The site on riboflavin kinase, from Sauria, posed a mixed chemical problem. A greasy ridge along one target helix, formed by L145, L148, I149, I152 and I156, lay beside strands carrying the polar or charged residues S97, S110, E112 and H114. Two loops framed it, one with the exposed aromatic F49 and the acid E55, the other with the acid D143. A binder had to cover the grease without leaving the polar groups unanswered.

Target sequence: MRRTVAAAAAGFGLRHRAARPRHGLAPVPTAGAMRHLPYFCRGEVVRGFGRGSKELGIPTANFSEQVVESFPSDISTGIYYGWACVGNGDVHKMVLSIGWNPYYKNVKKSVETHIIHTFKEDFYGEILSIAIVGYIRPEKNFDSLDELISEIQEDIAEAKRKLDLPEHLKLKEDNFFKMLGGTIVNGH

The starting point was a 68-residue minibinder.

Starting design: MTKEQRKFLKKIIKLLKKVDPKNQSFVLSRIYRQPDKIMGDKDYPRVREILKTNDLKEIEKAIKEQKK

Predicted structure:
Amino acid sequence: MRRTVAAAAAGFGLRHRAARPRHGLAPVPTAGAMRHLPYFCRGEVVRGFGRGSKELGIPTANFSEQVVESFPSDISTGIYYGWACVGNGDVHKMVLSIGWNPYYKNVKKSVETHIIHTFKEDFYGEILSIAIVGYIRPEKNFDSLDELISEIQEDIAEAKRKLDLPEHLKLKEDNFFKMLGGTIVNGH
Amino acid sequence: MTKEQRKFLKKIIKLLKKVDPKNQSFVLSRIYRQPDKIMGDKDYPRVREILKTNDLKEIEKAIKEQKK
Repeated sequence: MRRTVAAAAAGFGLRHRAARPRHGLAPVPTAGAMRHLPYFCRGEVVRGFGRGSKELGIPTANFSEQVVESFPSDISTGIYYGWACVGNGDVHKMVLSIGWNPYYKNVKKSVETHIIHTFKEDFYGEILSIAIVGYIRPEKNFDSLDELISEIQEDIAEAKRKLDLPEHLKLKEDNFFKMLGGTIVNGH
Repeated sequence: MTKEQRKFLKKIIKLLKKVDPKNQSFVLSRIYRQPDKIMGDKDYPRVREILKTNDLKEIEKAIKEQKK
């Protein structure tokens, strides 16, 4: 009635459907193909912003360049929301920023993951598993610090609201997050 | 550190104190990555170094140490 039945994804390279059915009938991803979300991705956590201090916060979680290069080429830059977990930990809400690498602008994308959770210990070297669920807005340049901070706060608030919708909340329990280490917990 | 740099860092601290602590690191990262419009017309290497600590107390400490 509403929409497409989402297909569960296992591992990299699987795509999700906004429409129906089935294998072979899924739309081919295109530039701005946000209708093919959710996108599932896994990789080692590498260094991100804030590595100089561990006492007051966890730096953002980043993927390696190789993992970022595996993203579908038609996923546009912008601000996204979704689910994330570190290692075998709990699944948390996240905000994801996809932008251009400042040294390779318009050539290489950069992906920065903000997991909306207070971690007690760092997680360098752990495996980051994410599901990119939806799109919030394009990247923008800001004229002031006040505007920047206000917009980022609104992005976080919108991500939290959107991820509480039943159709998105069910992805928190997706088998993708239970398959770390190659073991399927439930078999189906 | 120049007067302009200290004034900018003080403004960042004032604004960040209104942000939920678990989100402060992300907000700092967005500030850090902003182009020259937010960071000024010049490259501020010292300011970026201080922001990379991702630590409000270290930023406050850096501001105070310049008064000597």

Every structure and every ranking described here came out of a model; nothing was measured at the bench. In the starting model, the binder's helix 1 laid F8, K11, I12 and L15 against target L145. Helix 2 crossed the center: N23 hydrogen-bonded to H114, R30 reached S97 and E112, F26, V27 and I31 covered grease, and L28, S29 and Y32 gathered around F49. Further along, binder loops approached D143 and E55.

The first variant combined V27I and K52R. V27, on helix 2, packed against target I149, while K52, on helix 3, only grazed F49, G50 and R51. The pair was a better predicted binder and became the template. I27 now reached I152 and Q153 as well as I149, whereas R52 still made only glancing contact. The larger greasy side chain probably helped, though the two replacements were not separated.

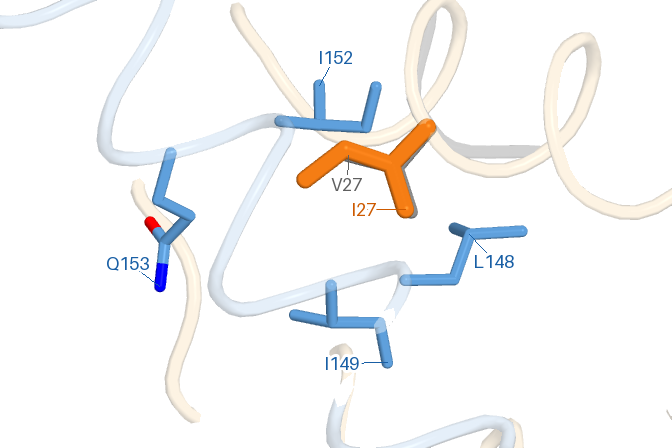
V27I in close-up, with the old side chain in gray, the new one in orange and target residues L148, I149, I152 and Q153 in blue. Dashes in these pictures mark polar contacts in a single prediction; only those that persist from model to model count as bonds in the text.

Next came N23T with R52N. N23 sat on helix 2, hydrogen-bonded to target H114 and packed against I156; R52 brushed F49. Computed binding went down sharply, and the template stayed. The model gave no dependable placement for this variant, so its contacts cannot be read. The shorter T23 may have served H114 less well, but that remains a guess.

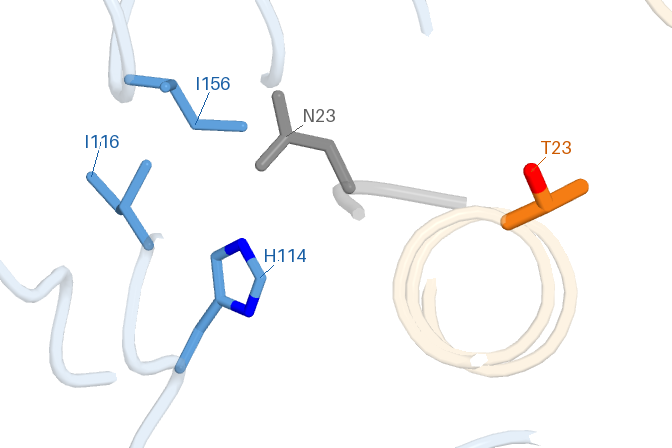
N23T, with the variant laid onto the earlier design's pose and target residues H114, I116 and I156 shown.

T53E and D55M changed the end of helix 3 and the loop after it, where neither old residue held a steady target contact. The result was a poorer predicted binder, and the template was kept. Neither new side chain found a steady contact either. Elsewhere, L16 lost its packing on target I149 and V19 its packing on Q153, while R33 and E60 gained contacts. The contacts do not show how the replacements caused this.

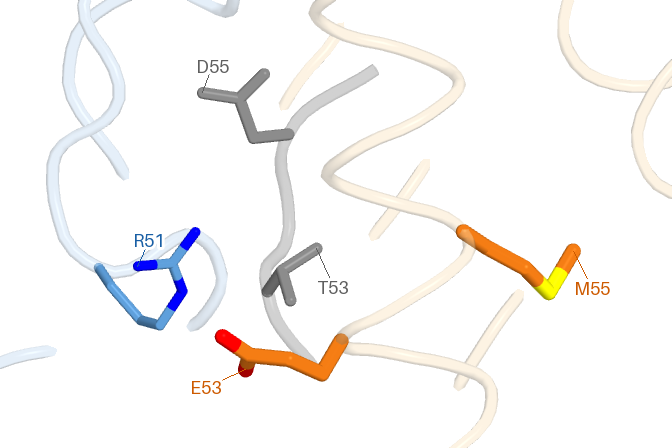
T53E and D55M, with the old binder laid onto the new pose and target residue R51 shown.

L16I and Y32W tested two greasy positions. L16, on helix 1, packed against target I149; Y32, on helix 2, packed against F49. Computed binding was essentially unchanged, so the template stood. W32 covered G50 in addition to F49, as its larger aromatic surface would allow, but I16 lost touch with I149 and K11 lost its salt bridge to D146. Gains and losses may have offset each other.

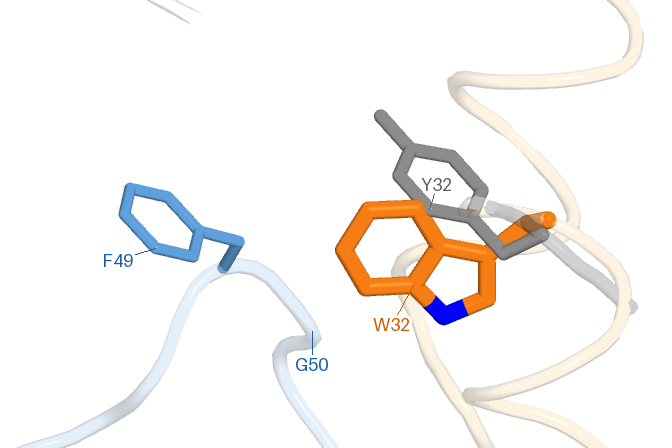
Y32W in close-up, beside target residues F49 and G50.

D36F and I38Q exchanged character between two positions in the loop after helix 2. D36 had no steady target contact, while I38 packed against F142, S144, L145 and L148. With both replacements, the modelled interface improved, and this variant became the new template. F36 took over the packing on S144, L145 and L148, and Q38 made no steady contact. A salt bridge from K37 to D143 disappeared, yet the ranking still rose. An aromatic side chain probably suited the leucines better than an acid did, though the pair was judged only together.

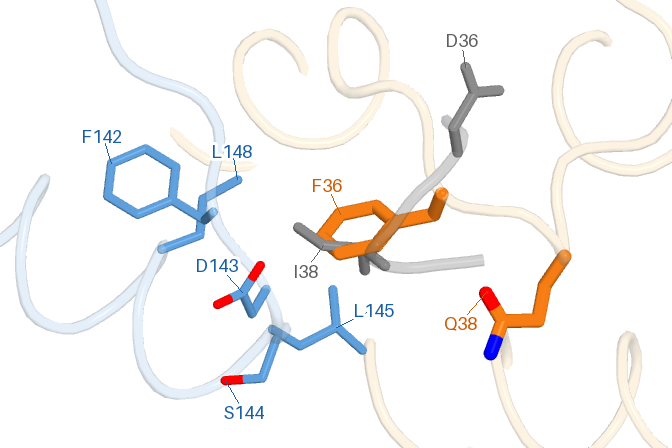
D36F and I38Q in close-up, with target residues F142, D143, S144, L145 and L148.

The following variant carried R30Y and Q34V. R30, in the middle of helix 2, hydrogen-bonded to target S97, formed a salt bridge with E112 and packed on L148 and I152. Q34, just past the helix, hydrogen-bonded to the backbone of K140 and F142 and packed on N141 and L148. Together the replacements made a poorer predicted binder, and the template was retained. Y30 found new partners, packing on I79 and F142 and hydrogen-bonding to R137 and E139, while V34 kept only greasy contacts. The likely cost was polar: neither new side chain replaced the bonds lost at S97, E112 and the K140–F142 backbone.

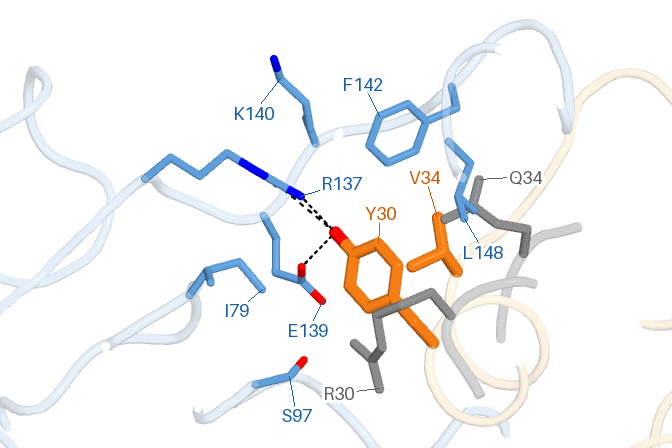
R30Y and Q34V in close-up, with target residues I79, S97, R137, E139, K140, F142 and L148.

R30 was changed again, to proline, alongside N23M. The old contacts were those already described: N23 with target H114 and I156, R30 with S97, E112, L148 and I152. The modelled interface deteriorated badly, leaving the template in place. M23 still packed on I156 but lost the hydrogen bond to H114, and P30 kept only L148. Two greasy side chains had replaced polar ones facing polar target groups, which probably hurt, though the share of each is unknown.

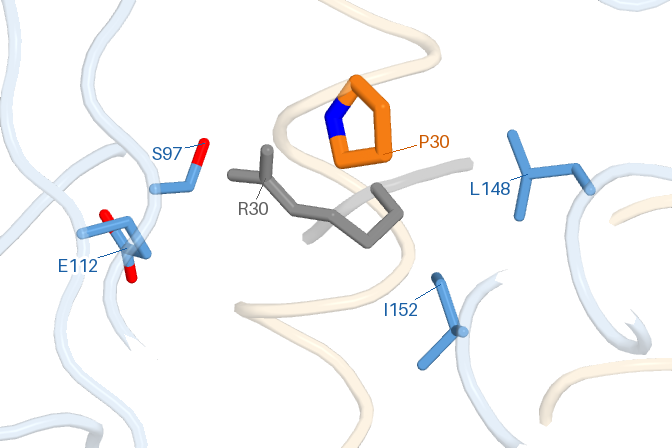
R30P in close-up, with target residues S97, E112, L148 and I152.

Q34N and D55S came next. Q34 still bonded to the backbone of target K140 and F142; D55, in the loop between helices 3 and 4, had no steady contact, although in the starting model it had sat near the like-charged E55 of the target. This pair was a better predicted binder and became the template. N34 kept the bond to the backbone of F142 and packed on F142 and L148. S55 hydrogen-bonded to target E55, and neighboring N54 gained bonds to the backbone of S53 and G57. Removing a negative charge near an acid may have helped, but N34 could share the credit.

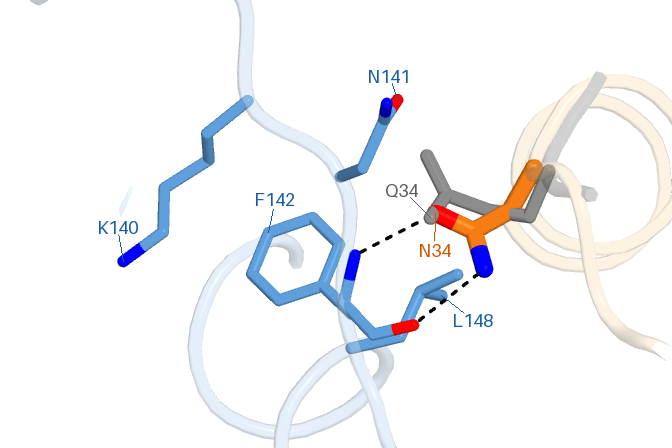
Q34N in close-up, with target residues K140, N141, F142 and L148.

L15F and Q24G altered a greasy contact on helix 1 and a polar residue on helix 2. L15 packed against target L145 and I149; Q24 lay on L56. Computed binding fell steeply, and the template was unchanged. The binder shifted in the model: F15 moved to I149, I152 and Q153, G24 touched nothing steadily, and K22 and S25 lost contacts. The bulkier ring may have been hard to seat where leucine had fitted, but G24 could also be responsible.

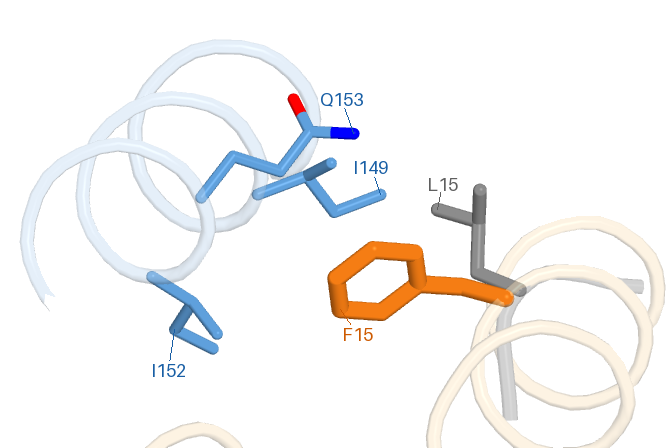
L15F, with the old binder laid onto the new pose and target residues I149, I152 and Q153 shown.

S25M and L51Y enlarged two side chains near the target loop around L56. S25 packed on target L56 and shared a backbone-to-backbone hydrogen bond with it; L51, on helix 3, merely grazed F49. The variant was a poorer predicted binder, so the template remained. M25 packed on P59 and Y51 on I58, but the pose shifted, and contacts from K11 to D146 and from Q24 to L56 were lost. Added bulk probably disturbed a close fit.

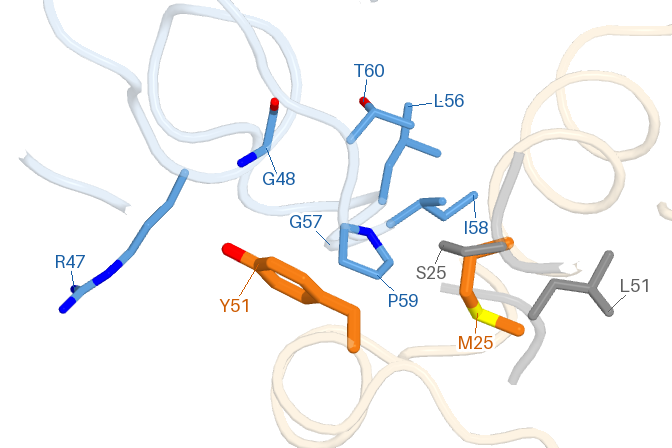
S25M and L51Y in close-up, with target residues R47, G48, L56, G57, I58, P59 and T60.

P35V and N54M both fell in binder loops. P35 packed on target N141. N54 hydrogen-bonded to the backbone of S53 and G57 and packed on L56. Computed binding dropped by a wide margin, and the template held. V35 and M54 were left with only marginal contact, at L145 and R51 respectively, and the pose shifted. Methionine's side chain could not offer the polar bonds that asparagine had supplied, a plausible part of the loss.

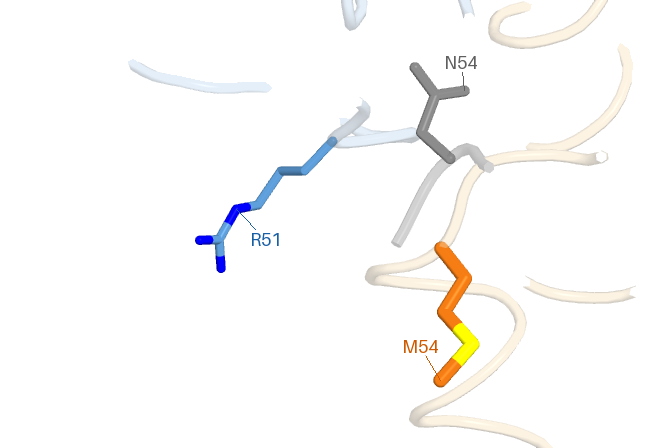
N54M, with the old binder laid onto the new pose and target residue R51 shown.

Q24Y and I27P affected two positions on helix 2. Q24 packed on target L56, and I27 on I149, I152 and Q153. The pair proved a much poorer predicted binder; the template was not replaced. Neither new residue could be placed with confidence, so no new contacts can be described. Proline offers less greasy surface than isoleucine and is poorly suited to the middle of a helix, which may explain much of the fall.

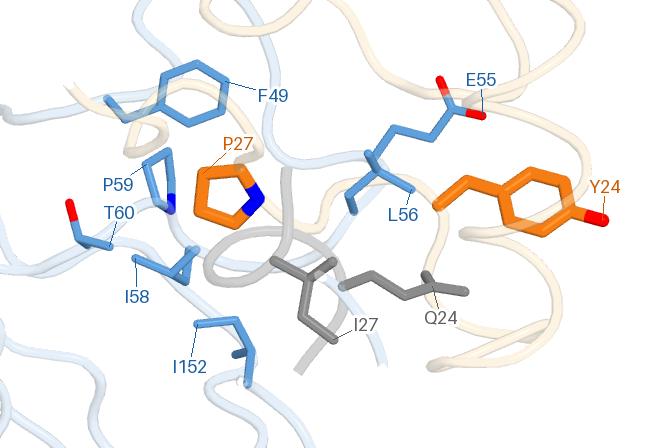
I27P and Q24Y, with the variant laid onto the earlier design's pose and target residues F49, E55, L56, I58, P59, T60 and I152 shown.

Q24R was then paired with N54M, which thus returned with a different partner. The old residues both packed on target L56, and N54 also held the backbone of S53 and G57. Again the modelled interface deteriorated severely, and the template stayed. Neither R24 nor M54 made a steady contact, the pose shifted, and L28 came away from F49. Losing N54's polar bonds is again a reasonable suspect, although Q24R was never tried alone.

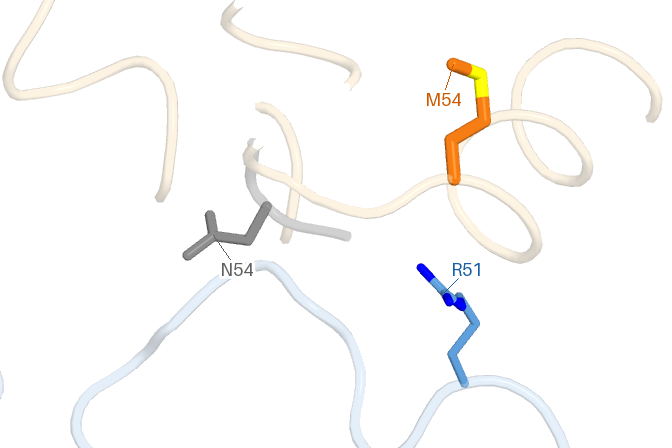
N54M, with the old binder laid onto the new pose and target residue R51 shown.

R33F and L56K followed. R33, near the end of helix 2, packed on target E112 and formed a salt bridge with it. The binder's L56, on helix 4, packed on the target's own L56, while its backbone hydrogen-bonded to target E55. This variant ranked about level with the template, which was therefore kept. F33 still packed on E112 without the salt bridge, and K56 retained the backbone bond but not the packing. The charge at position 33 was apparently not essential, though the contacts do not show what made up for its loss.

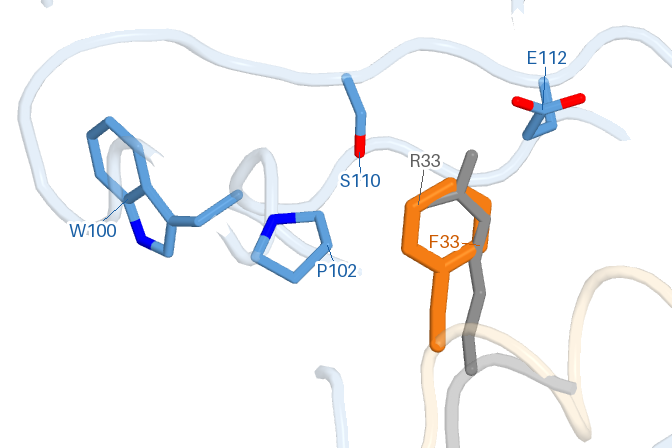
R33F in close-up, with target residues W100, P102, S110 and E112.

L28I and R33H revisited helix 2. L28 packed on target F49, and R33 held the same contacts with E112 as before. Computed binding barely moved, and the template was carried on. I28 still covered F49, as a similarly greasy side chain could, while H33 only skimmed F49 and E112. S29 gained a hydrogen bond to E112, which may have compensated in part, even as N54 lost its bonds to S53 and G57.

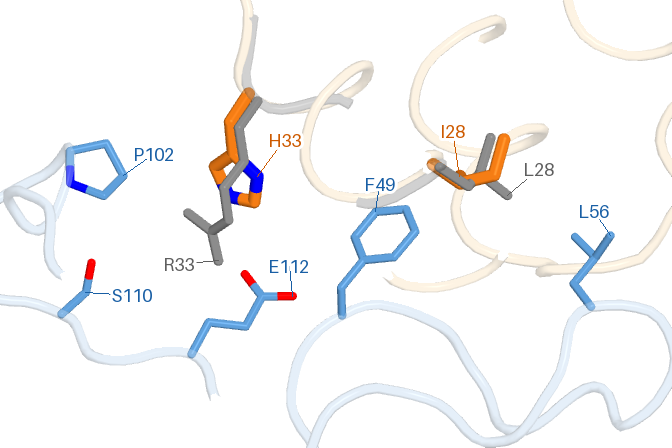
R33H and L28I in close-up, with target residues F49, L56, P102, S110 and E112.

I12Q and L28M put one polar and one flexible side chain where greasy ones had been. I12, on helix 1, packed on target L145; L28 packed on F49. The pair was a far poorer predicted binder, and the template survived. Q12 hardly met L145, and M28 no longer held F49. A polar side chain facing leucine was probably unfavorable, but the loss at F49 came in the same variant.

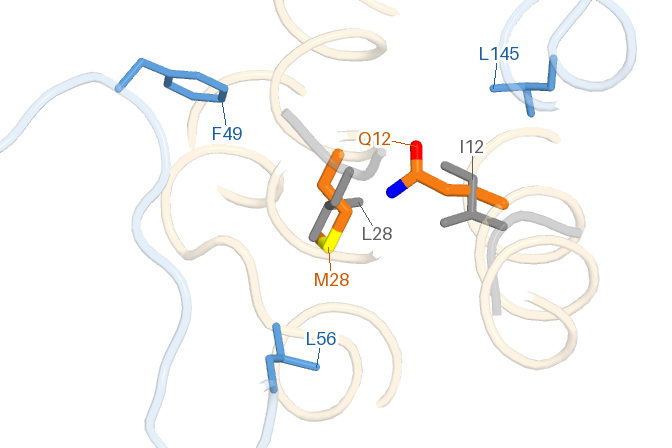
L28M and I12Q in close-up, with target residues F49, L56 and L145.

K11D and R30Q removed two positive charges. K11, on helix 1, packed on target L145 and formed a salt bridge with D146; R30 bonded to S97 and E112 and packed on I152. The variant matched the template closely in predicted binding and did not replace it. D11 barely met L145 and could not pair with the like-charged D146. Q30, however, kept the hydrogen bond to S97 and the packing on I152, which may be why losing its charge cost little.

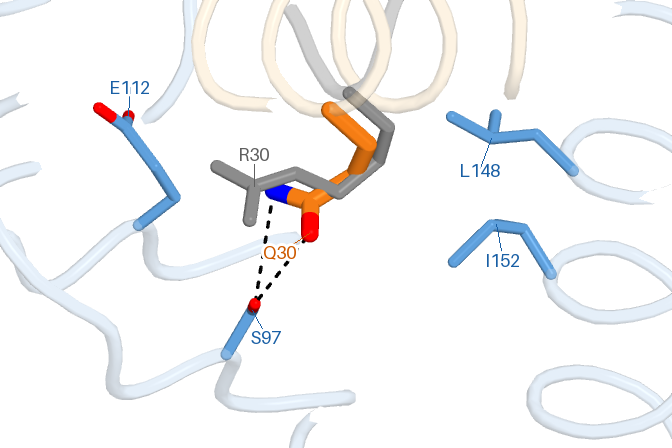
R30Q in close-up, with target residues S97, E112, L148 and I152.

The best design overall was therefore the template formed by Q34N and D55S, which also carried V27I, K52R, D36F and I38Q. It was a much better predicted binder than the starting design, and its modelled interface was confident.

Final design: MTKEQRKFLKKIIKLLKKVDPKNQSFILSRIYRNPFKQMGDKDYPRVREILRTNSLKEIEKAIKEQKK

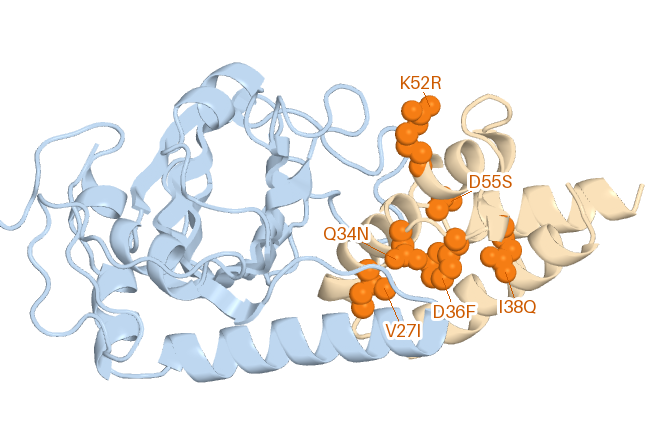
The whole final complex, with the target in pale blue, the binder in pale orange and the side chains that differ from the start as orange spheres.

Taken together, the predictions favor a binder that covers the target's L145–I152 ridge with well-fitted greasy side chains: I12 and L15 from helix 1, I27 and I31 from helix 2, and F36 from the loop beyond. Polar I12Q, bulkier L15F and helix-unfriendly I27P all appeared in variants that fell far, each with a partner that may share the blame. At target F49, leucine or isoleucine at position 28 and tyrosine or tryptophan at 32 were all compatible with good rankings; methionine at 28 appeared only in a poor one.

Around this grease, the predictions favor polar side chains that meet polar groups. N23 faced H114, and both variants that replaced it ranked far lower. Position 30 seemed to want a side chain that can hydrogen-bond to S97: arginine did so, and glutamine kept the ranking level, while tyrosine and proline came with losses. Asparagine at 34 suited the backbone of F142 better than valine, and N54 deserves particular care, since methionine there accompanied a steep fall with two different partners. Near target E55, a small neutral serine at 55 looks preferable to an acid. Q24 and S25 are best left alone on present evidence, as every replacement there came with a loss. By contrast, R33 and the K11 salt bridge to D146 appear to be places where change is tolerated. Because the replacements were made in pairs, testing them singly would be the surest way to sharpen these lessons.